# Minibinder variants against an FxLYD domain-containing protein from Actinoallomurus

The target is an FxLYD domain-containing protein from Actinoallomurus, a genus of actinobacteria; the sequence used may be one domain of it. The binder is a 77-residue helical minibinder.

Target sequence: MRRALILAATAGLLAGCGGQHRGSAAGPPEKDVRLTSCVLSRKLHAGVVHGVITNTAGRAAGYVVQIDIIDGGGNPVDTALHAETEVAPGANVKFSASGVQTYNGKITCRVASVQRTPR

Template at the outset: MNRLKKFLELFEEFKEIFKKKSKRAYRLFLQIEKIFLNEVKRIRRRYPKKKKEFNLKIFKLFKKFVDFIIIIFKIAN

In silico complex, binder last:
């Protein structure tokens, strides 16, 4: 009896997997964002980040992107935020965003989080 | 310091507007509020005794967040 129950559970899992459609299933939203530059701007007195959002979700979506600005010691010291109300499926959207503070020396930027909201 | 208090009060008003719109809008606003408060802490730490510089940076921060909040409201359902 115990062996028959195990086989039935295994068959149920295989049947679930076999019925699955694999089409345009979206990956993690963070993979939709690529940063292309991260530099200090004397004009803006802040770090400025450039990037690209590519909507891989298969339907239109809004995006909220949080970017950490990191100092030469590896410390997150500022944040840049960007939002798009709607990005068409497969579209590439270039963006720029800035923090509010400047720093001595080099900075780097890192995507901290991405929210992707189906439209 | 009164400016920061007024900005926090305006954040509470925005929070209620988002809460009335939807659960998802409310959760998104709470994430944004957390980011704002963390940035206020960073600015406080950098300008502990320079009240004028602190107020200027807080105003710059708040202005960016208001512009951002308007866009997020359009996203939220």

The site combines strand and loop residues of the target. Val64, Leu81 and Ala83 offer nonpolar surface, while Gln66, Thr79, Gln115 and Thr117 are polar. Around them lie the loop residues Pro76 and Val100 to Tyr103, and the charged residues Asp78, Glu84 and Arg119. The binder covers this surface with its second and third helices; its first helix makes no steady contact.

Structures and outcomes alike are computed: each effect is an interface score from a structure prediction model, and no experiment confirms it. Every variant is compared with the template, the best design so far.

## 1. Arg46→Tyr + Lys64→Thr + Ile75→Tyr

In the template, binder Arg46 on helix 2 hydrogen-bonds to target Gln101 and the backbone of Thr102, and lies against Tyr103. On helix 3, Lys64 hydrogen-bonds to Ser98 and rests on Val100, while Ile75 covers Glu84, Thr85 and Thr117 and makes a backbone hydrogen bond to Arg119. The variant is far inferior by the score, and the template stays. The model does not settle on a reliable placement for any of the three new residues. Losing the positive charge at two positions probably costs polar contacts, but the mutations cannot be separated.

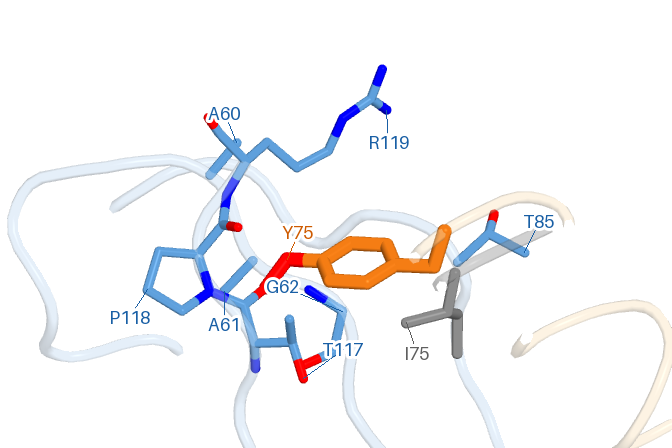
Close-up of Ile75→Tyr near target Gly62, Thr85, Thr117 and Arg119, with the old side chain gray, the new one orange and the target's residues blue. Here and below, any dashes link polar atoms that lie close in one sampled model; some don't hold up in repeat predictions, and the text doesn't count them.

## 2. Phe7→Leu + Lys57→Gln

Phe7, on the binder's first helix, has no steady contact with the target. Lys57, on helix 3, hydrogen-bonds to the backbone of target Val100. By the score this variant is much inferior, so the template is unchanged. The predicted pose shifts: Gln57 now rests on Gln101, Leu7 still touches nothing, and binder Arg42 loses its hydrogen bond to the backbone of Pro76. The lost backbone bonds may account for part of the drop.

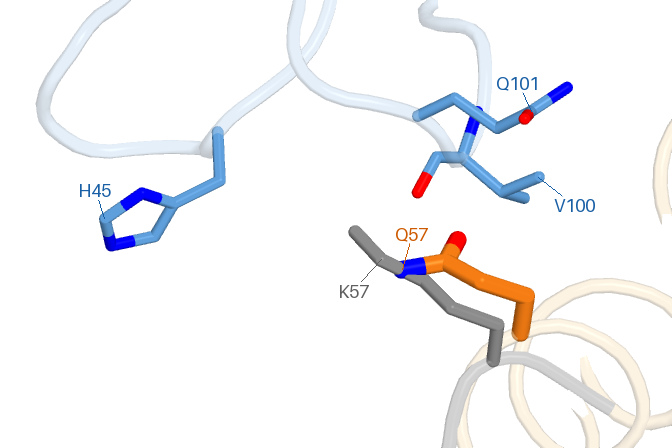
Close-up of Lys57→Gln with target His45, Val100 and Gln101.

## 3. Arg24→Phe + Leu28→Ala

Both residues sit on helix 2. Arg24 lies against target Thr117, and Leu28 lightly brushes Val64 and Gln115. The score puts the variant far below the template, clearly inferior, and neither mutation is kept. Phe24 still covers Thr117, but Ala28 only grazes Gln115. Elsewhere, Gln31 gains a hydrogen bond to Ser113 and Glu39 one to the backbone of Thr79, while Lys60 leaves Val100. Alanine's smaller nonpolar surface is one plausible cost.

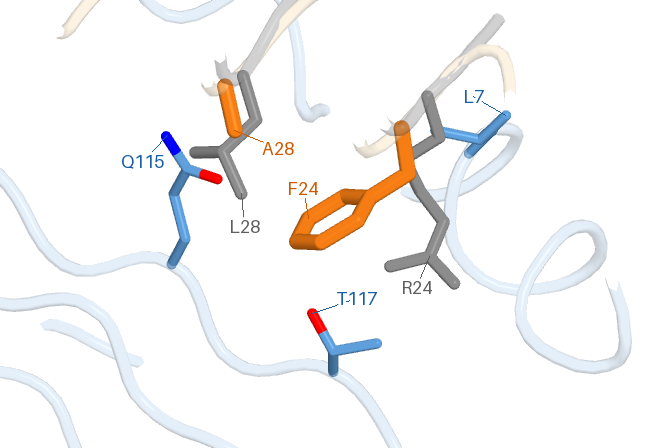
Close-up of Arg24→Phe and Leu28→Ala with target Leu7, Gln115 and Thr117, the old binder laid onto the new pose.

## 4. Lys60→Met + Ile75→Trp

Lys60, on helix 3, hydrogen-bonds to the backbones of target Leu44 and Val100 and rests on Val100. Ile75, near the end of the same helix, covers Glu84, Thr85 and Thr117, with a backbone bond to Arg119. Again the variant is inferior by a large margin, and the template stands. Met60 keeps only the contact with Val100. Trp75 reaches Gly62, Thr85, Thr117 and Arg119 and adds a hydrogen bond to the backbone of Thr85, yet Arg42 loses contacts with Pro76 and Val77, and Lys74 leaves Thr85. Tryptophan's bulk may disturb its neighbors, though the lost lysine bonds could matter as much.

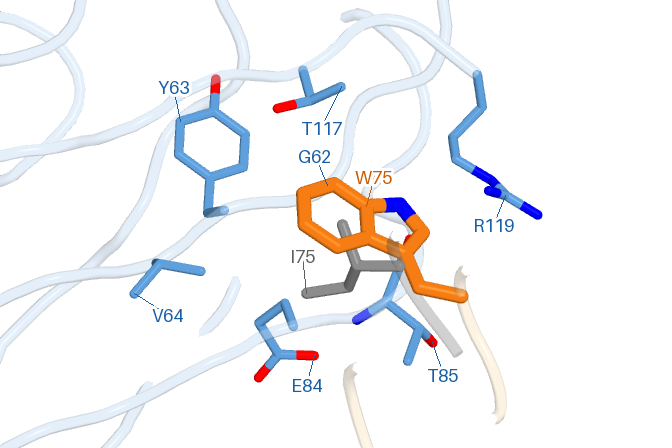
Close-up of Ile75→Trp with target Gly62, Thr85, Thr117 and Arg119.

## 5. Gln31→Ile + Lys64→Ile

Gln31, on helix 2, hydrogen-bonds to target Gln115. Lys64, on helix 3, hydrogen-bonds to Ser98 and rests on Val100. This variant is superior by the score, and both mutations carry forward into the new template. Ile31 lies against Gln115, while Ile64 only skims Ser98 and Val100. Arg24 gains a hydrogen bond to the backbone of Pro118 and Glu39 one to the backbone of Thr79; Ile75 loses its backbone bond to Arg119. Isoleucine probably pays less than lysine or glutamine for leaving water, but the gain belongs to the pair.

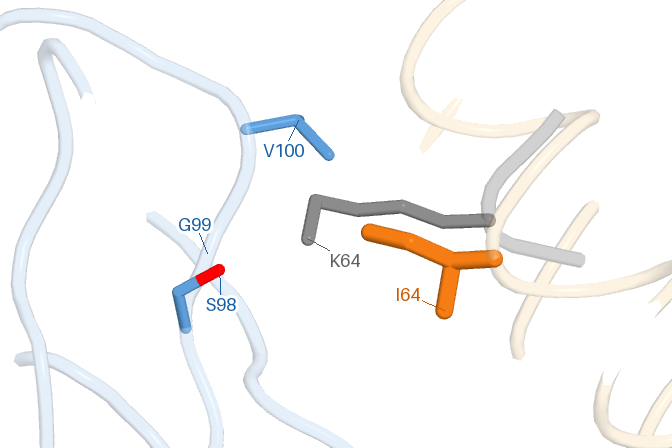
Close-up of Lys64→Ile with target Ser98, Gly99 and Val100.

## 6. Arg24→Asp + Ile71→Glu

In the new template, Arg24 hydrogen-bonds to the backbone of target Pro118, and Ile71 on helix 3 rests on Ala83. Introducing two acids gives a far inferior score, and the template is retained. Neither new residue has a dependable predicted placement. A likely problem is that glutamate brings charge to the nonpolar surface of Ala83, while aspartate reverses the charge at position 24.

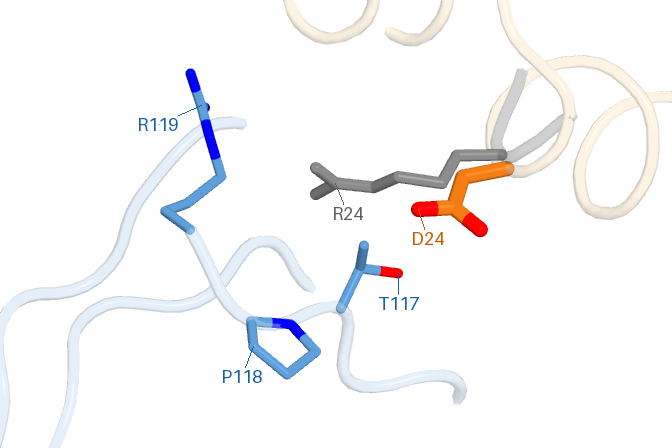
Close-up of Arg24→Asp with target Thr117, Pro118 and Arg119, the variant laid onto the earlier design's pose.

## 7. Leu28→Met + Arg46→Lys

Leu28 now lies against target Gln115, and Arg46 hydrogen-bonds to Gln101 and the backbone of Thr102. Both mutations are conservative in character, one keeping a nonpolar chain and the other a positive charge. Even so, the variant is strongly inferior by the score and is not adopted. The model gives no trustworthy position for either residue. Lysine has fewer hydrogen-bonding groups than arginine, which may explain why charge alone does not suffice.

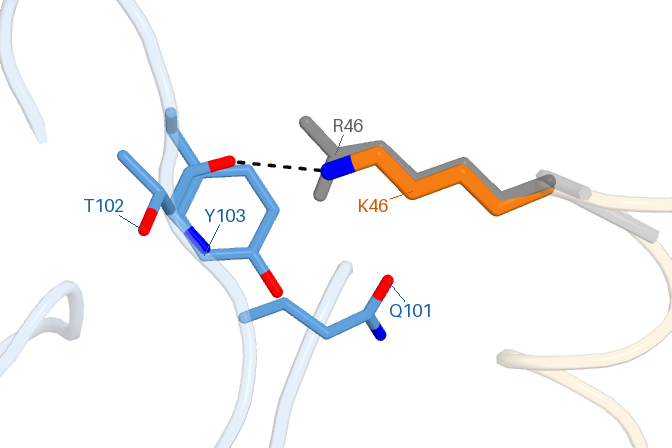
Close-up of Arg46→Lys with target Gln101, Thr102 and Tyr103.

## 8. Arg42→Lys + Ile75→Phe

Arg42, on helix 2, hydrogen-bonds to target Thr79 and the backbone of Pro76, and lies along Pro76 and Val77. Ile75 covers Gly62, Thr85 and Thr117. The result is far inferior to the template, which remains in place. The predicted interface is too uncertain to assign new contacts. Lysine may again be a poorer hydrogen-bonding partner than arginine, but the change to phenylalanine is not tested apart from it.

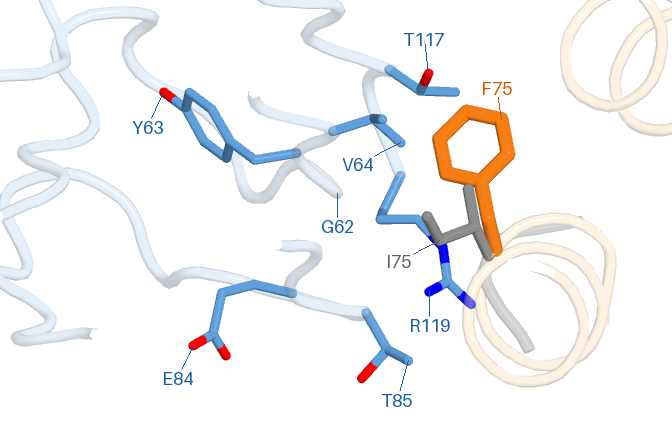
Close-up of Ile75→Phe with target Gly62, Thr85, Thr117 and Arg119, the variant laid onto the earlier design's pose.

## 9. Arg24→Gln + Arg46→Met

Here two helix 2 arginines are replaced: Arg24, bonded to the backbone of target Pro118, and Arg46, bonded to Gln101 and the backbone of Thr102. The score rates the variant greatly inferior, and both arginines remain. Gln24 rests on Thr117 and Met46 on Gln101, so contact persists without the earlier hydrogen bonds. Glu39 also loses its contact with Asp78 and its bond to the backbone of Thr79. Methionine's nonpolar chain is probably a poor substitute for arginine at this polar loop.

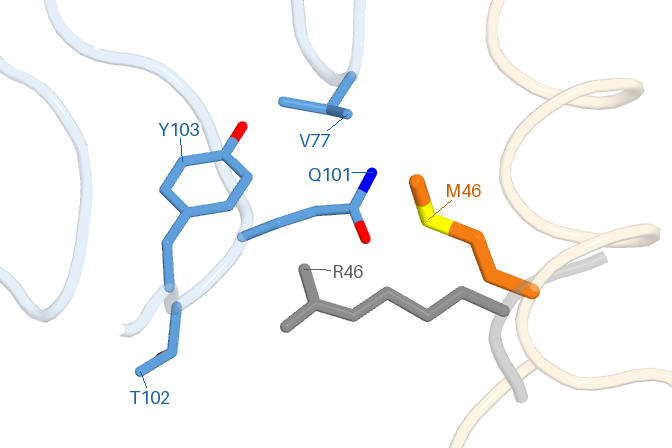
Close-up of Arg46→Met with target Val77, Gln101, Thr102 and Tyr103.

## 10. Lys74→Arg + Ile75→Gly

These neighbors on helix 3 meet the same part of the target: Lys74 lies against Thr85, and Ile75 against Gly62, Thr85 and Thr117. The variant is inferior by a wide margin, leaving the template as it is. No new contact can be read with confidence. Glycine has no side chain with which to cover the surface isoleucine occupies, a likely part of the loss.

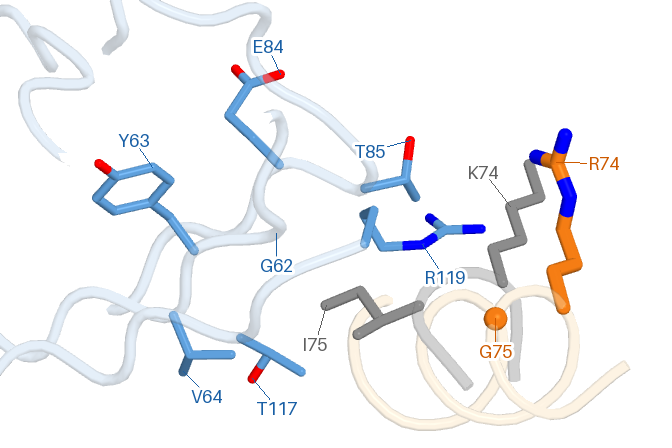
Close-up of Ile75→Gly and Lys74→Arg with target Gly62, Thr85, Thr117 and Arg119, the variant laid onto the earlier design's pose.

## 11. Leu28→Val + Arg46→Tyr + Phe65→Val

Leu28 rests on target Gln115, Arg46 bonds to Gln101 and the backbone of Thr102, and Phe65 on helix 3 covers Leu81. Judged by the score, the variant is far inferior, and none of the mutations is kept. All three positions lack a reliable predicted placement. The two valines offer less nonpolar surface than the residues they replace, and tyrosine lacks arginine's charge; any of these may contribute.

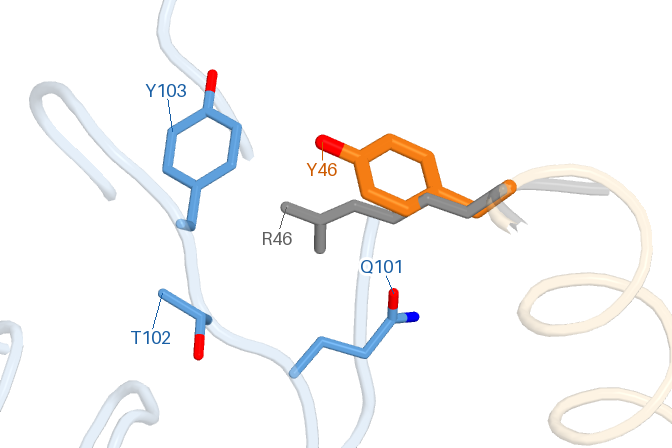
Close-up of Arg46→Tyr with target Gln101, Thr102 and Tyr103, the variant laid onto the earlier design's pose.

## 12. Arg46→Met + Phe68→Tyr + Lys74→Arg

Arg46 holds target Gln101 and the backbone of Thr102 by hydrogen bonds. Phe68, on helix 3, covers Val64, Leu81, His82 and Ala83, and Lys74 lies against Thr85. The variant is very much inferior by the score; the template does not change. The binder takes a different predicted pose, in which Met46 has no steady contact, Tyr68 meets Val64, Leu81 and Gln115, and Arg74 skims Val100 and Gln101. Tyrosine's added hydroxyl may suit this largely nonpolar patch less well than phenylalanine.

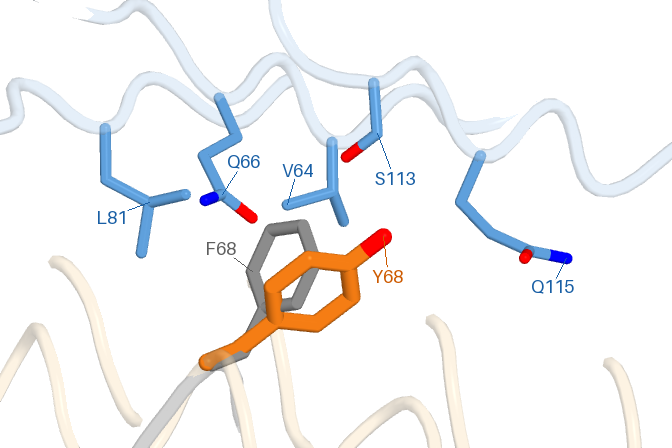
Close-up of Phe68→Tyr with target Val64, Gln66, Leu81 and Gln115, the old binder laid onto the new pose.

## 13. Ile43→Thr + Ile72→Val

Ile43, on helix 2, rests on target Gln101, while Ile72, on helix 3, has no steady contact. The variant proves superior by the score, and both mutations join the template. Thr43 hydrogen-bonds to Gln101, and Val72 lies against Val64. Arg24 now rests on Thr117; Glu39 gains contact with Val100 and a backbone bond to Gln101, but gives up its contact with Asp78 and its bond to the backbone of Thr79. Arg42 leaves Pro76. A polar threonine plausibly matches polar Gln101 better than isoleucine does, though the pair shares the gain.

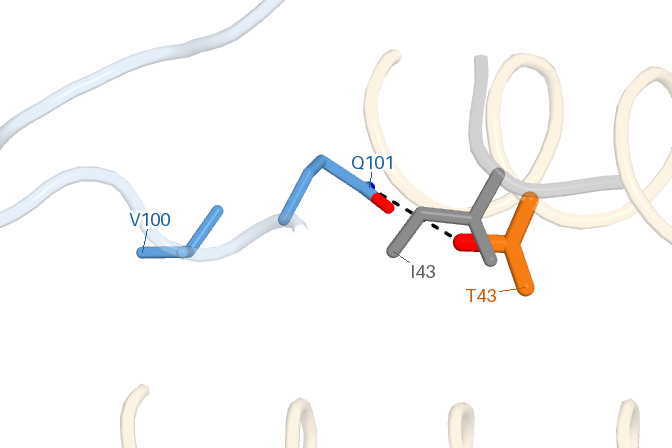
Close-up of Ile43→Thr with target Val100 and Gln101.

## 14. Arg24→Phe + Ile35→His

Arg24 lies against target Thr117, and Ile35, farther along helix 2, covers Gln66 and Leu81. This variant scores as far inferior, so the template persists. Neither replacement has a clear predicted position. Histidine is more polar than isoleucine and probably a weaker match for Leu81.

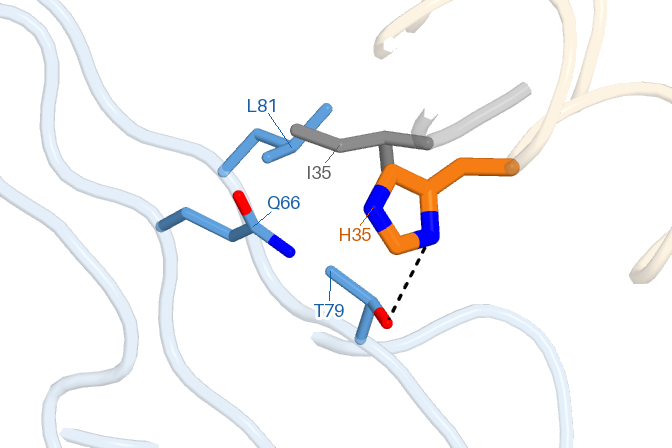
Close-up of Ile35→His with target Gln66, Thr79 and Leu81.

## 15. Glu39→His + Ile71→Met

Glu39, on helix 2, hydrogen-bonds to target Thr79 and Gln101, rests on Val100 and makes a backbone bond to Gln101, despite sitting near the like charge of Asp78. Ile71 brushes Ala83 and Thr85. Substituting both makes the design far inferior by the score, and the template keeps its residues. His39 retains only Val100. Met71 covers Ala83, Glu84 and Thr85 more fully, but Arg42 loses its contacts with Pro76 and Val77. The loss of Glu39's hydrogen bonds is a likely cost that the wider reach of Met71 does not offset.

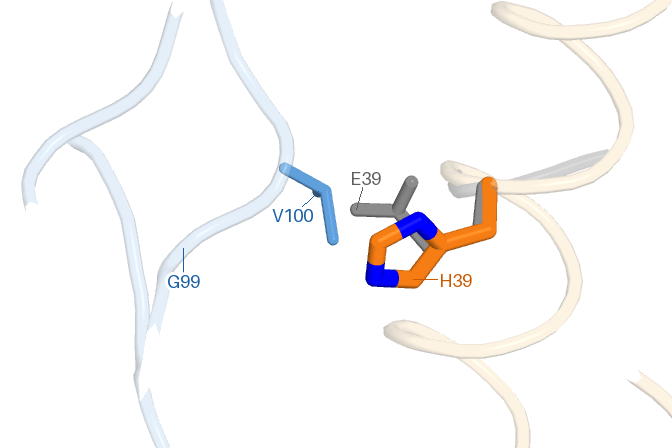
Close-up of Glu39→His with target Gly99 and Val100, the old binder laid onto the new pose.

## 16. Glu39→Arg + Val72→Leu

Glu39 has the same contacts as before, including its awkward proximity to target Asp78, and Val72 rests on Val64. On charge alone, arginine looks attractive beside Asp78. The variant is nonetheless far inferior by the score, and the template holds. With no dependable pose, the contacts do not explain the result; losing glutamate's hydrogen bonds may outweigh the relief of like charges.

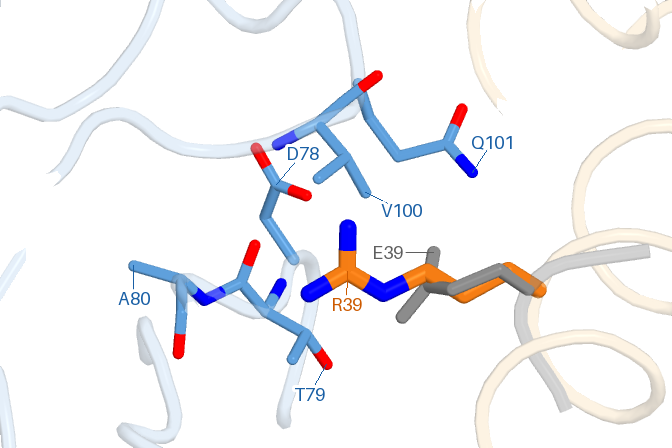
Close-up of Glu39→Arg with target Asp78, Thr79, Val100 and Gln101, the variant laid onto the earlier design's pose.

## 17. Arg24→Lys + Lys57→Leu + Phe65→Ala

Arg24 rests on target Thr117. Lys57 hydrogen-bonds to the backbone of Val100 and lies against Gln101, and Phe65 covers Leu81. The triple variant is heavily inferior by the score and is set aside. No residue among the three is placed with confidence. Alanine removes most of the nonpolar surface that phenylalanine offers Leu81, which is probably damaging, but the other changes remain entangled with it.

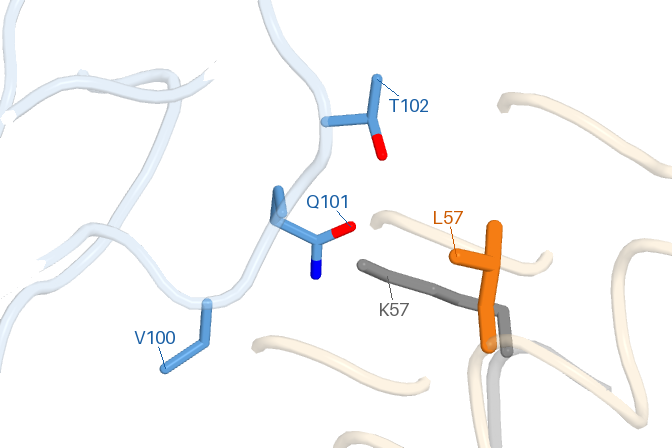
Close-up of Lys57→Leu with target Val100, Gln101 and Thr102, the variant laid onto the earlier design's pose.

## 18. Lys19→Glu + Lys57→Met + Ala76→Phe

Lys19, on helix 1, and Ala76, at the end of helix 3, have no steady target contact. Lys57 bonds to the backbone of target Val100 and rests on Gln101. By the score the variant is superior, and all three mutations enter the template. Met57 keeps its place against Gln101, Phe76 reaches Thr117, and Leu28 now also covers Val64; Glu19 touches nothing. In exchange, Lys74 loses a backbone bond to Arg119 and Ile75 leaves Glu84. The new contact from Phe76's larger side chain may help, but no mutation is isolated.

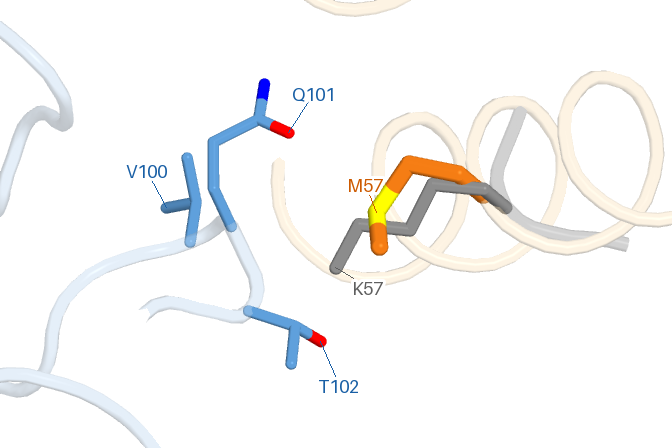
Close-up of Lys57→Met with target Val100, Gln101 and Thr102.

## 19. Phe7→Leu + Arg45→Lys

Phe7, on helix 1, and Arg45, on helix 2, both lack steady contact with the target. The variant is neither superior nor inferior by the score, effectively level with the template, which stays. Leu7 and Lys45 make no steady contact either. Conservative changes away from the interface would be expected to matter little.

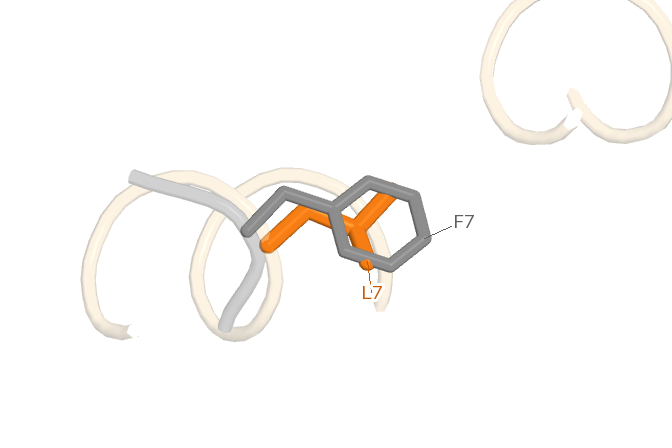
Close-up of Phe7→Leu, with no target residue close enough to be drawn.

## The best design

The best design is the template from variant 18. It combines Lys19→Glu, Gln31→Ile, Ile43→Thr, Lys57→Met, Lys64→Ile, Ile72→Val and Ala76→Phe, and is far superior to the starting design by the score, with a confident predicted interface.

Final sequence: MNRLKKFLELFEEFKEIFEKKSKRAYRLFLIIEKIFLNEVKRTRRRYPKKKKEFNLMIFKLFKIFVDFIIIVFKIFN

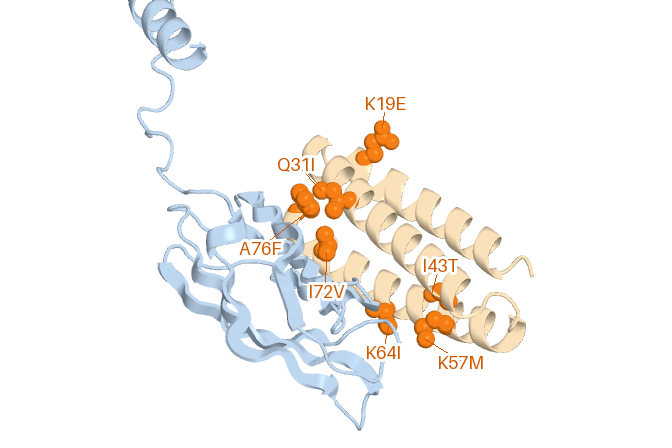
The whole final complex, with the target pale blue, the binder pale orange and the side chains that differ from the start as orange spheres.

## What this target wants from a binder

The predictions favor a nonpolar core facing target Val64, Leu81 and Ala83. Binder Leu28, Ile35, Phe65, Phe68 and Val72 supply it, and every replacement tried at the first four scores far worse, always alongside other mutations. Smaller or more polar side chains are therefore risky here. Val72 belongs to a favorable pair, whereas leucine there appears only in a failed one.

Around that core, specific polar residues matter. Arg24, Arg42 and Arg46 are best kept: even lysine fails at each, though never tested alone. Glu39 also appears worth keeping for its hydrogen bonds to target Thr79 and Gln101, since neither histidine nor arginine succeeds, despite Asp78 nearby. Thr43 suits Gln101, with the credit shared.

At the edges, the predictions favor isoleucine at 31 and 64, and phenylalanine at 76 against Thr117. Methionine at 57 belongs to a successful combination, but glutamine and leucine belong to failed ones, so nonpolar character alone is not a safe rule there. Ile75 is best left alone: aromatic residues and glycine all accompany large losses, even when tryptophan adds contacts. More contact is not by itself a better predicted interface.